# Minibinder substitutions against an archaeal response regulator

Target, a response regulator from Archaea (possibly a single domain): MKKIVMVVDDDGEVRKTLVDVLSSFFEVIEASSGEAAVKLFCKHTPHVILMDIAMPGMSGIEATRKIKEKHPRAKVIGLSAYHDTRGQEMLKAGAREVLPKPASLAVLLERIRWHLEHNNNNKRD

Starting minibinder: MEEDKEDKEEKEKARRDYYFQYKLLFAEEMIEYLLEEAELPEEVRKEVEDASKYLKEIAESFIENPSDDSVLDELRELFRKILPIFQRNLQ

The two are predicted to dock like this:
């Protein structure tokens, strides 16, 4: 069964680039806004979400918070622009980690695969 | 609540910069994989090697003139050519 990754970014060109390449490795669904991401998560329950932080309307932070309220085990990776200082807020909202934009394909694959294989219930320690 | 013209122009430039950076970065990585990890027929390998050289020229042009829309179009076209080759040759 192929794993589902959701890509959330309001920039259509960035979103398409991510979807086109990541579809080589995963089943990919896309959302162009935080609002759409919340709706699609409820409908599809993707295994991992790449969530852009800076979006008009509902930010990635608020979208993450809303998703985690209903789905506490949701696996959200935040994507932070160079000058965006809201990485800590994204983590506080429940993101598993925050990566810089742009993230390399190698880094994206490594982190997505890691989160697919490691649940919070399997803590070392 | 309403953006003025200067703010809108700055947001559009920032979006173009991320768009370029993602495509450039992914194109570089896909080409590197094809040349170093994939087993390519000689004709396809030559095509990818030519694309690698062209991508370096695109990257240099972007550094020298980041606002040049023709550089964006060149990258978009190169990415469109390389992506299917990458997809066919993944392990």
């Amino acid at each position: 069964m192929k794993k589902i990754v959701m890509v959330v970014d309001d920039d259509g060109e960035v979103r398409k680039t991510l979807v086109d390449v990541l579809s080589s490795f995963f089943e990919v669904i896309e959302a162009s806004s935080g609002e759409a991401a919340v709706k699609l998560f409820c409908k599809h329950t993707p295994h991992v979400i790449l969530m852009d932080i800076a979006m008009p309307g509902m930010s990635g932070i608020e979208a993450t918070r809303k998703i985690k309220e209903k789905h506490p085990r949701a696996k959200v990776i935040g994507l932070s622009a160079y000058h965006d200082t809201r990485g800590q807020e994204m983590l506080k909202a429940g993101a598993r980690e925050v990566l810089p934009k742009p993230a390399s394909l190698a880094v994206l694959l490594e982190r997505i695969r890691w989160h697919l294989e490691h649940n919070n219930n399997n803590k070392r320690d | 609540m309403e953006e003025d013209k200067e703010d809108k122009e700055e947001k559009e430039k920032a979006r173009r910069d991320y768009y370029f950076q993602y495509k450039l970065l992914f194109a570089e990585e896909m080409i590197e994989y094809l040349l170093e990890e994939a087993e390519l027929p000689e004709e396809v390998r030559k095509e990818v090697e030519d694309a690698s050289k062209y991508l370096k020229e695109i990257a240099e042009s972007f550094i020298e003139n980041p606002s040049d829309d023709s550089v964006l179009d060149e990258l978009r076209e190169l990415f469109r050519k390389i992506l299917p080759i990458f997809q066919r040759n993944l392990q």

All structures and outcomes here were computed, and none came from a binding measurement.

## Tyr22Asn + Leu25Ile + Gln87Asn

These substitutions seemed to hurt predicted binding, and the starting design remained the template. Binder Tyr22, on helix 1, had rested against target Val14, Leu18, Lys101 and Pro102, whereas the small, polar Asn only grazed that area. Ile25 kept leucine's contacts with target Pro102 and Ser104. On helix 3, Asn87 still hydrogen-bonded to target Ser24 but lost the bond to the Asp20 backbone. Losing the ring was the likeliest cost, though it was not tested alone.

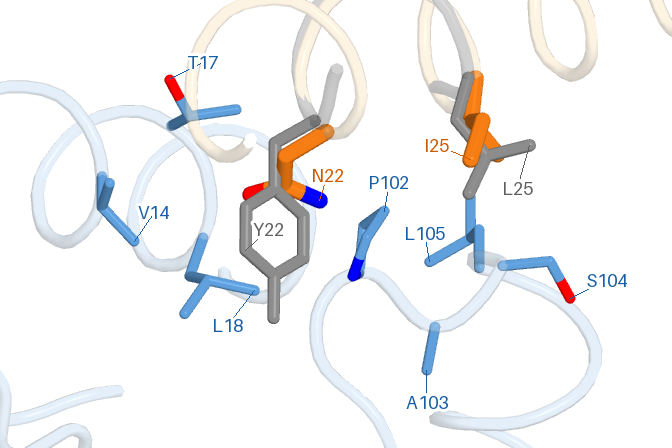
Tyr22Asn and Leu25Ile near target Val14, Leu18, Pro102 and Ser104, with old side chains gray, new ones orange and target residues blue. Each close-up shows one of several predicted models, with close polar atoms joined by dashes; a bond that most other predictions lack is treated as absent in the text.

## Arg15Ile + Leu25Ala

Against the template, this candidate was at a large disadvantage in predicted binding. Binder Arg15 had formed a salt bridge with target Asp10 and lain against Asp11; uncharged Ile merely brushed Asp11. Ala25 no longer reached target Pro102 or Ser104. Helix 1 thus gave up both a charge pair and nonpolar contact.

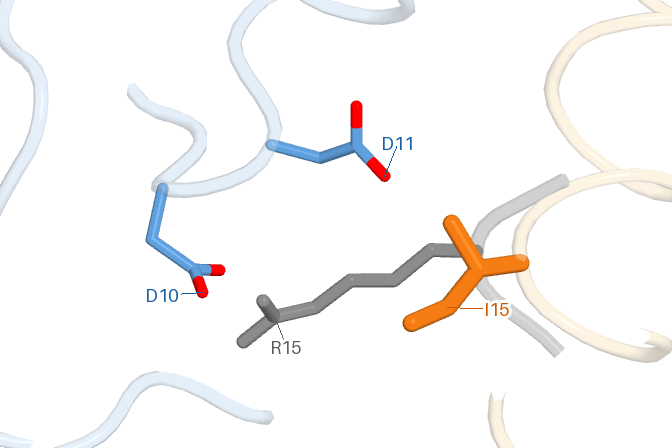
Arg15Ile beside target Asp10 and Asp11.

## Tyr22Pro + Gln87Phe + Leu90Phe

With these substitutions, contact with the target was expected to weaken sharply. The candidate could not be placed reliably, so its contacts were unknown. Proline removed the binder's Tyr22 ring and may have distorted helix 1, since it lacks a backbone hydrogen-bond donor. Phe87 could not supply glutamine's side-chain hydrogen bonds, and Phe90 added bulk where leucine had met target Ser24 and Phe25.

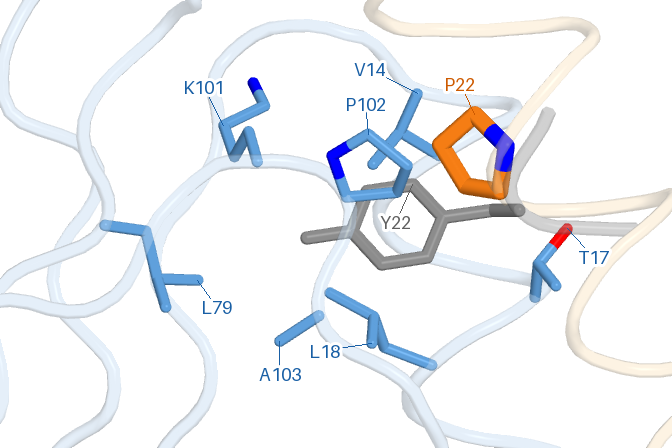
Tyr22Pro, with the variant laid onto the earlier design's pose, near target Val14, Leu18, Lys101 and Pro102.

## Leu83Phe + Phe86Ala

Following this pair, the binder was predicted to bind far more weakly, again with no dependable placement. On the template's helix 3, Leu83 had sat against target Asp20 and Val21, and Phe86 against target Phe25. Enlarging one side chain while truncating the other plausibly spoiled the fit of this helix.

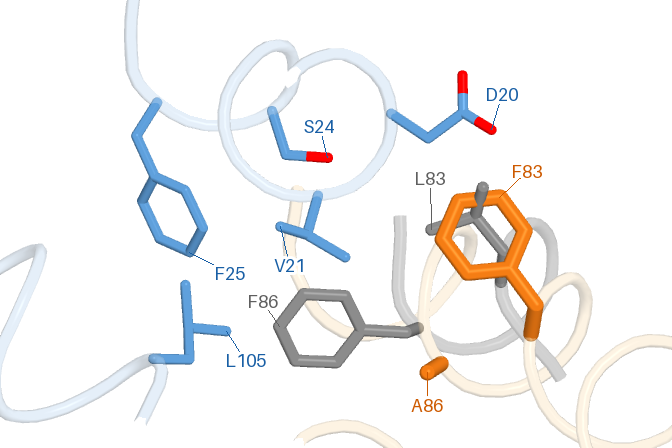
Leu83Phe and Phe86Ala with target Asp20, Val21, Ser24 and Phe25.

## Phe26Trp + Leu90His

The modelled complex was much less stable after these substitutions. Binder Phe26 had nestled among target Thr17, Leu18, Val21, Ser104, Leu105 and Leu108. Trp kept all but Ser104 and added a hydrogen bond to the target's Ala103 backbone. His90, in the binder's terminal loop, held target Phe25 but lost Ser24. The salt bridge from binder Arg15 to target Asp10 also disappeared, suggesting that the larger indole may have shifted helix 1.

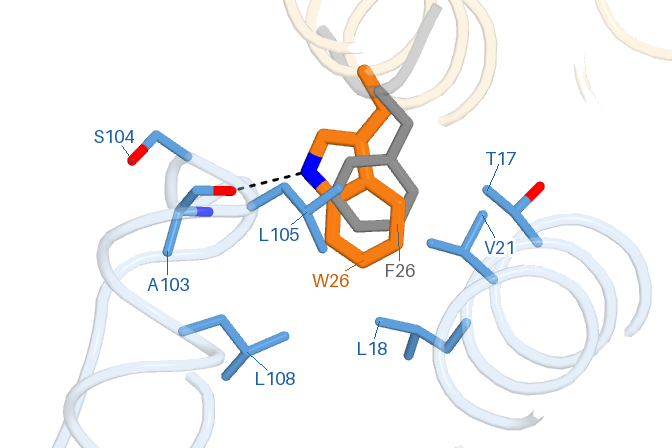
Phe26Trp among target Thr17, Leu18, Val21, Ala103, Leu105 and Leu108.

## Tyr18Leu + Leu25Ile + Glu64Ala

This combination appeared to help predicted binding and became the template. Binder Tyr18 had touched target Ala81, Lys101 and Pro102 and hydrogen-bonded to the Tyr82 backbone. Leu gave up Ala81 and that bond, kept Lys101 and Pro102, and picked up Val14. Ile25 preserved the existing contacts, while position 64, on helix 2, stayed off the interface. A better nonpolar fit at binder position 18 was a reasonable explanation, but no candidate isolated it.

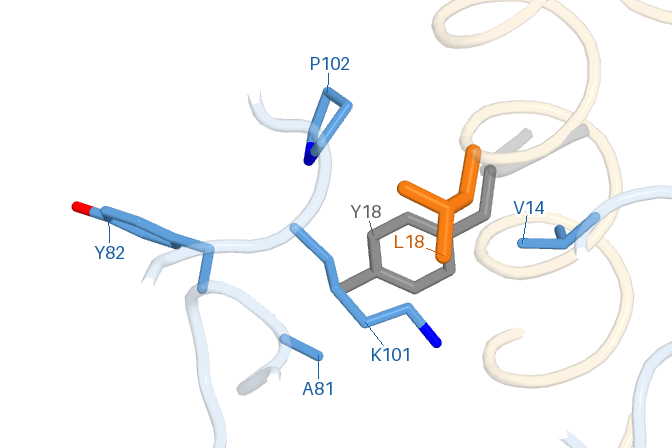
Tyr18Leu with target Val14, Ala81, Tyr82, Lys101 and Pro102.

## Arg15Lys + Phe79Met + Leu83Phe

In predicted binding, the new template held a wide advantage over this candidate. Binder Lys15 only skimmed target Asp10 and Asp11, as arginine did in this template. Met79 lost the phenylalanine's hold on target Thr17 and Val21, and Phe83 kept Val21 but not Asp20. Binder Gln21, Lys23 and Leu90 also shed contacts, so altering helix 3 may have unsettled the wider interface.

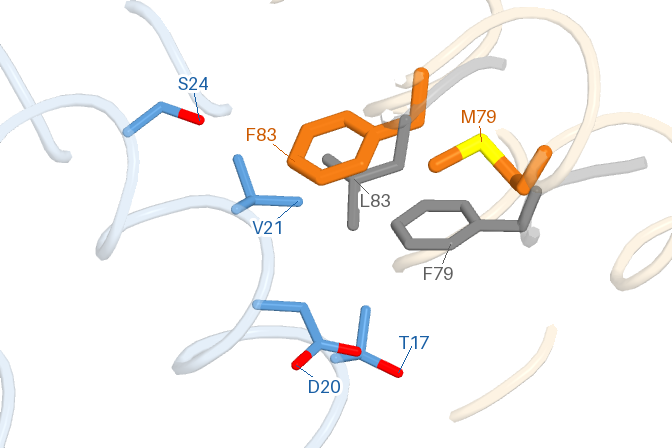
Leu83Phe and Phe79Met facing target Thr17, Asp20, Val21 and Ser24.

## Arg15Phe + Leu18Phe + Leu90Phe

Once these phenylalanines were introduced, the model pointed to weaker contact with the target. Neither binder Phe15 nor Phe18 engaged it consistently, which cost leucine's contacts with target Val14, Lys101 and Pro102. Phe90 retained target Phe25 but not Ser24, and binder Tyr19 lost target Glu13. Extra aromatic surface apparently offered nothing where it failed to seat.

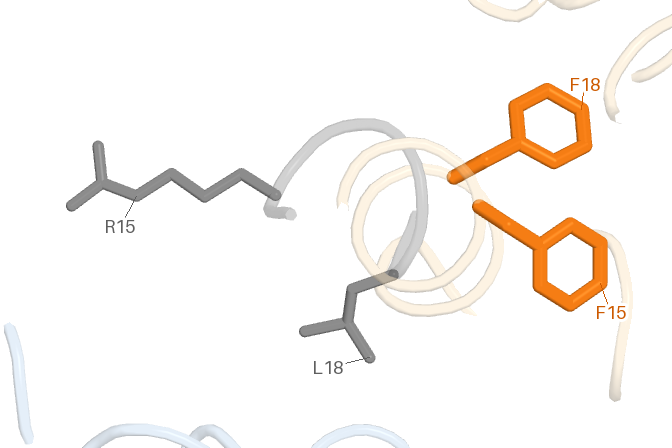
Leu18Phe and Arg15Phe, with the old binder laid onto the new pose and no target residue near enough to draw.

## Ile25Phe + Glu29Arg + Met30Leu

After these substitutions, computed binding was far weaker, and the binder's position was uncertain. In the template, Glu29 had lain against target Ser104 and Leu105 and hydrogen-bonded to the backbone of Leu105 and Ala106. A carboxylate suits backbone NH groups at the start of a helix, and arginine cannot accept such bonds. Phe25 may also have crowded target Pro102 and Ser104. Binder Met30 had made no lasting contact in this template.

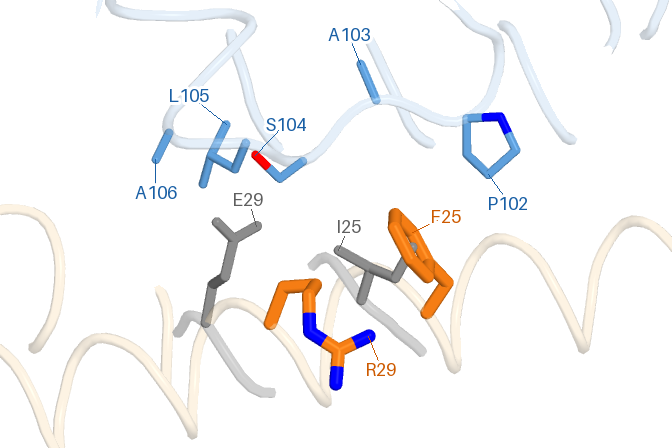
Ile25Phe and Glu29Arg by target Pro102, Ser104, Leu105 and Ala106.

## Glu29Gln + Phe86His

This pair left the predicted complex much less stable. Binder Gln29 kept the backbone hydrogen bonds to target Leu105 and Ala106, but lost the Ser104 contact and the negative charge that probably suited this helix end. The more polar His86 scarcely met target Phe25, and binder Gln21 lost target Pro102. Either substitution could have caused the drop.

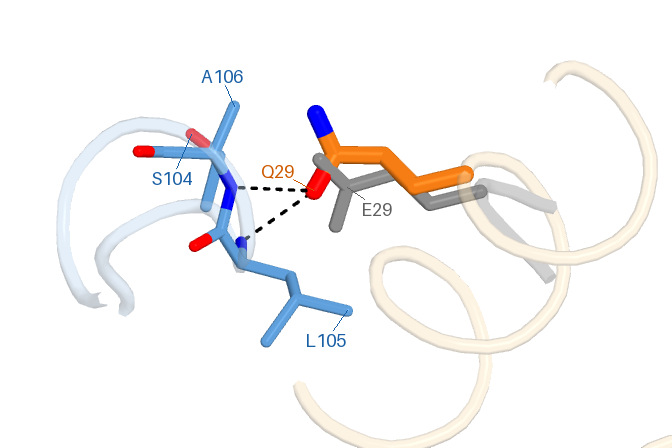
Glu29Gln next to target Ser104, Leu105 and Ala106.

## Gln21Glu + Ile25Val + Phe79Tyr

These changes looked very harmful to predicted binding. Binder Glu21 made only glancing contact with target Pro102, and the shorter Val25 lost it while keeping Ser104. Tyr79 retained target Thr17 and Val21 and added a hydrogen bond to the Thr17 backbone. That bond did not rescue the candidate, perhaps because the proline was left poorly covered.

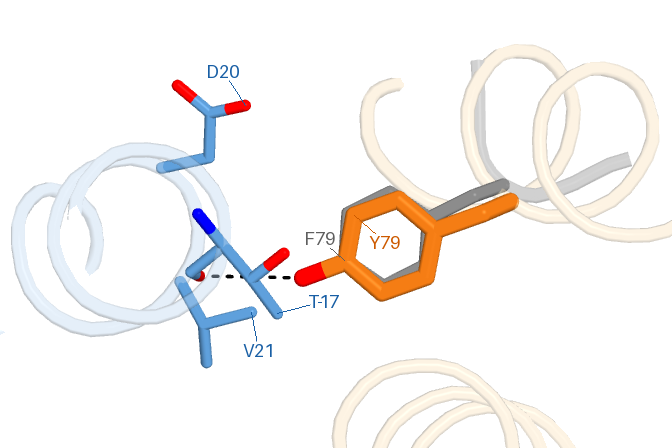
Phe79Tyr alongside target Thr17, Asp20 and Val21.

## Ala14Arg + Tyr19Lys

Compared with the template, this candidate had the advantage in predicted binding, and it was carried forward. Binder Ala14 had not reached the target, but Arg lay against target His83 and hydrogen-bonded to it. Tyr19 had touched target Glu13 and Val14; Lys kept Glu13 and formed a salt bridge with Asp11. Long, basic side chains on helix 1 probably suited this acidic edge, although their separate contributions were unknown.

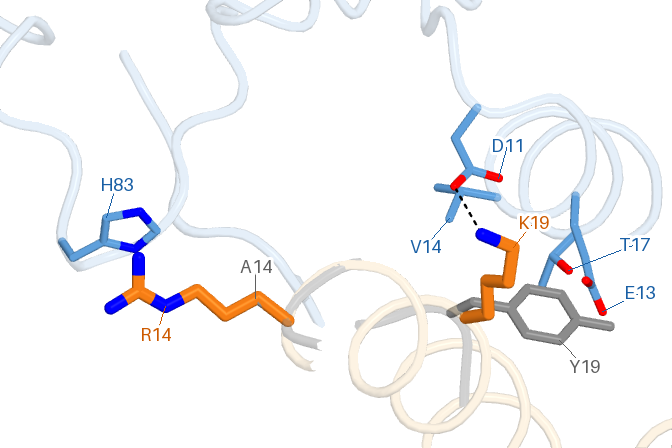
Tyr19Lys and Ala14Arg with target Asp11, Glu13, Val14 and His83.

## Leu18Asp + Phe79Ala

With this pair applied, contact with the target was expected to weaken greatly. Binder Asp18 abandoned target Val14, Lys101 and Pro102, while Ala79 fell short of target Thr17 and Val21. Binder Phe26 also lost target Ser104. Added contacts from binder Lys19 to target Asp11 and binder Tyr22 to target Lys101 apparently could not offset the missing nonpolar surface.

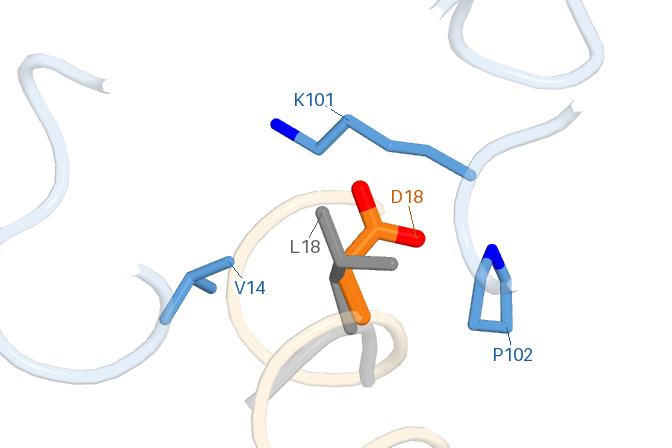
Leu18Asp near target Val14, Lys101 and Pro102.

## Met1Pro + Lys19Arg

Following these substitutions, the binder was predicted to bind about as strongly as before, and the template was kept. Its first residue stayed clear of the target. Arg19 formed salt bridges with both target Asp11 and Glu13, while binder Leu18 lost target Val14. Either basic residue seemed acceptable at position 19.

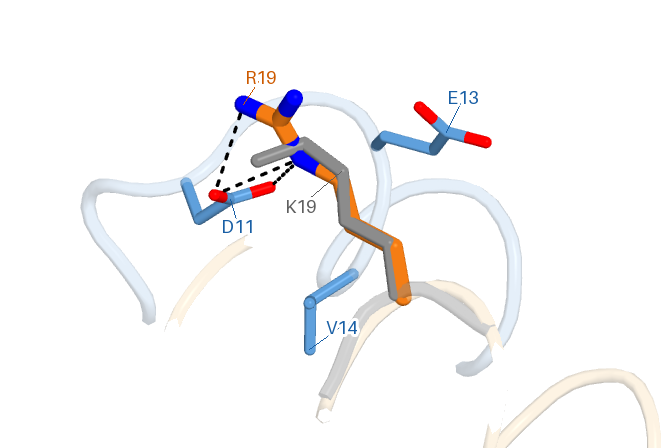
Lys19Arg beside target Asp11, Glu13 and Val14.

## Met1Pro + Ile58Leu

The modelled complex was about equally stable with this pair, so the template again stood. Neither the binder's first residue nor position 58 on helix 2 engaged the target before or after, consistent with the lack of effect.

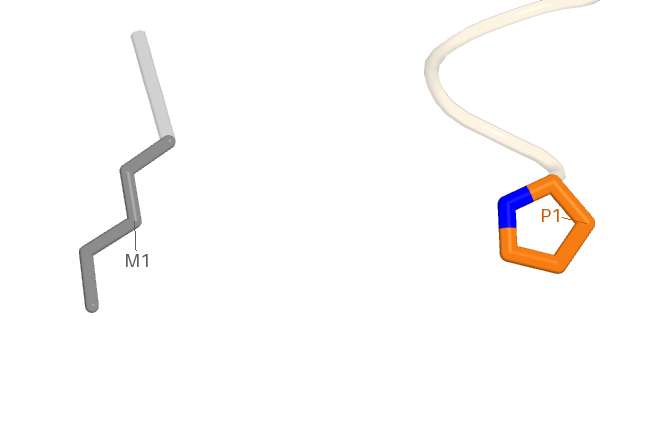
Met1Pro, with the old binder laid onto the new pose and no target residue within drawing range.

## Arg14Gln + Phe26Leu + Gln87Asn

This set appeared to damage predicted binding badly. Binder Gln14 lost the hydrogen bond to target His83 and only brushed it. Leu26 reached just Val21 and Leu105 in the target pocket, which probably left it underfilled. Asn87 kept the hydrogen bond to target Ser24. Elsewhere, binder Leu90 lost target Ser24 and binder Tyr22 gained target Lys101.

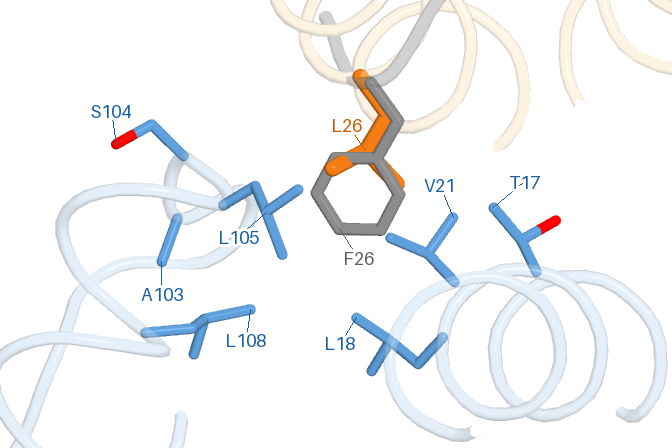
Phe26Leu among target Thr17, Leu18, Val21, Ser104, Leu105 and Leu108.

## Gln21Leu + Arg76Gln + Leu83Phe

The computed binding comparison strongly favored the template over this candidate. Binder Leu21 hardly reached target Pro102, and Gln76 removed a salt bridge from helix 3 to target Glu13. Phe83 kept target Asp20 and Val21, but binder Leu90 lost target Ser24, while binder Lys19 gained contact with target Asp11. Every candidate carrying Leu83Phe had fared much worse, though always alongside other substitutions.

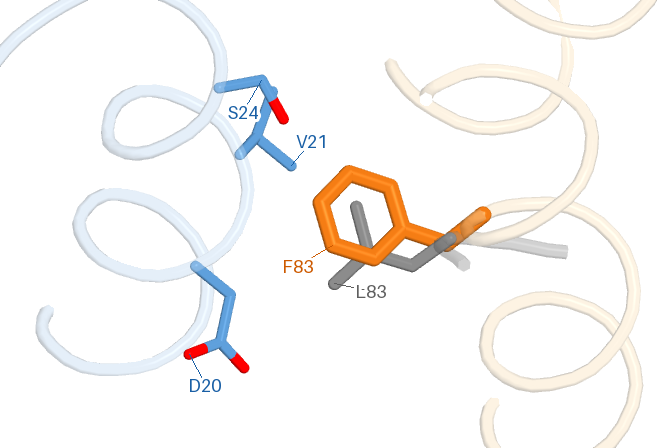
Leu83Phe against target Asp20, Val21 and Ser24.

## Glu6Gln + Phe26Tyr

With these substitutions, contact with the target was expected to persist roughly unchanged, and the template was retained. Binder position 6 stayed away from the interface. Tyr26 kept most of the pocket, losing target Leu108 but hydrogen-bonding to the Ala103 backbone. Binder Gln87 lost its bond to target Ser24. The pocket seemed to tolerate a hydroxyl on a ring of this size.

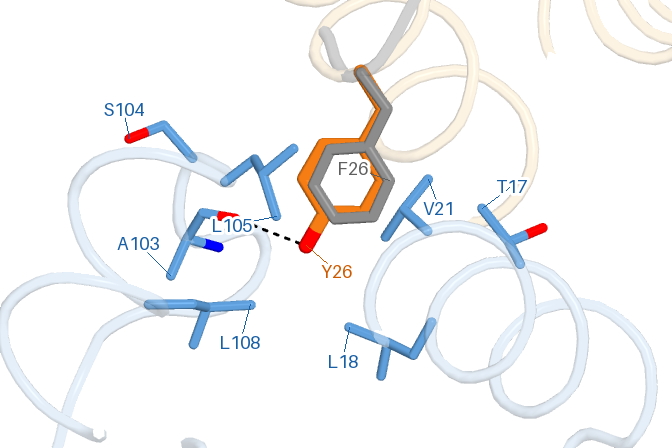
Phe26Tyr with target Thr17, Leu18, Val21, Ala103, Leu105 and Leu108.

## The final design and what the target favored

The best design carried Ala14Arg + Tyr18Leu + Tyr19Lys + Leu25Ile + Glu64Ala. It was predicted to bind far better than the starting design, with a confidently modelled interface.

Final minibinder: MEEDKEDKEEKEKRRRDLKFQYKLIFAEEMIEYLLEEAELPEEVRKEVEDASKYLKEIAESFIANPSDDSVLDELRELFRKILPIFQRNLQ

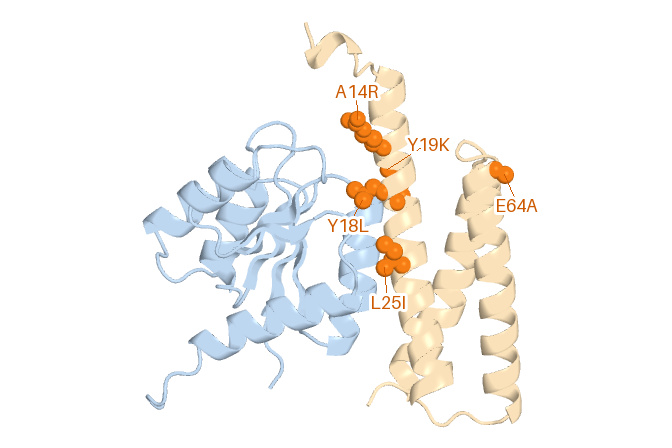
The whole final complex, with the target pale blue, the binder pale orange and side chains that differ from the start as orange spheres.

The predictions favored a closely fitted nonpolar center on binder helix 1. Phe or Tyr at position 26 filled the pocket around target Leu18, Val21 and Leu105. Leu18, Gln21, Tyr22 and Ile25 of the binder covered target Pro102 and its surroundings, and binder Glu29 met the backbone of target Leu105 and Ala106. On helix 3 and the following loop, Phe79, Leu83, Phe86 and Leu90 lay along the target helix from Thr17 to Phe25, with Gln87 bonding to target Ser24.

At the edge, the predictions favored basic side chains. Binder Arg15, Lys or Arg at 19, Lys23 and Arg76 paired with the acidic patch of target Asp10, Asp11 and Glu13, while binder Arg14 reached target His83.

They disfavored candidates that shrank the nonpolar anchors, removed these charges or replaced Glu29, as well as those with proline at binder position 22, tryptophan at 26 or phenylalanine at 83. An added hydrogen bond was no guarantee of improvement. Because substitutions were always tested in groups, each single-position preference remained an inference.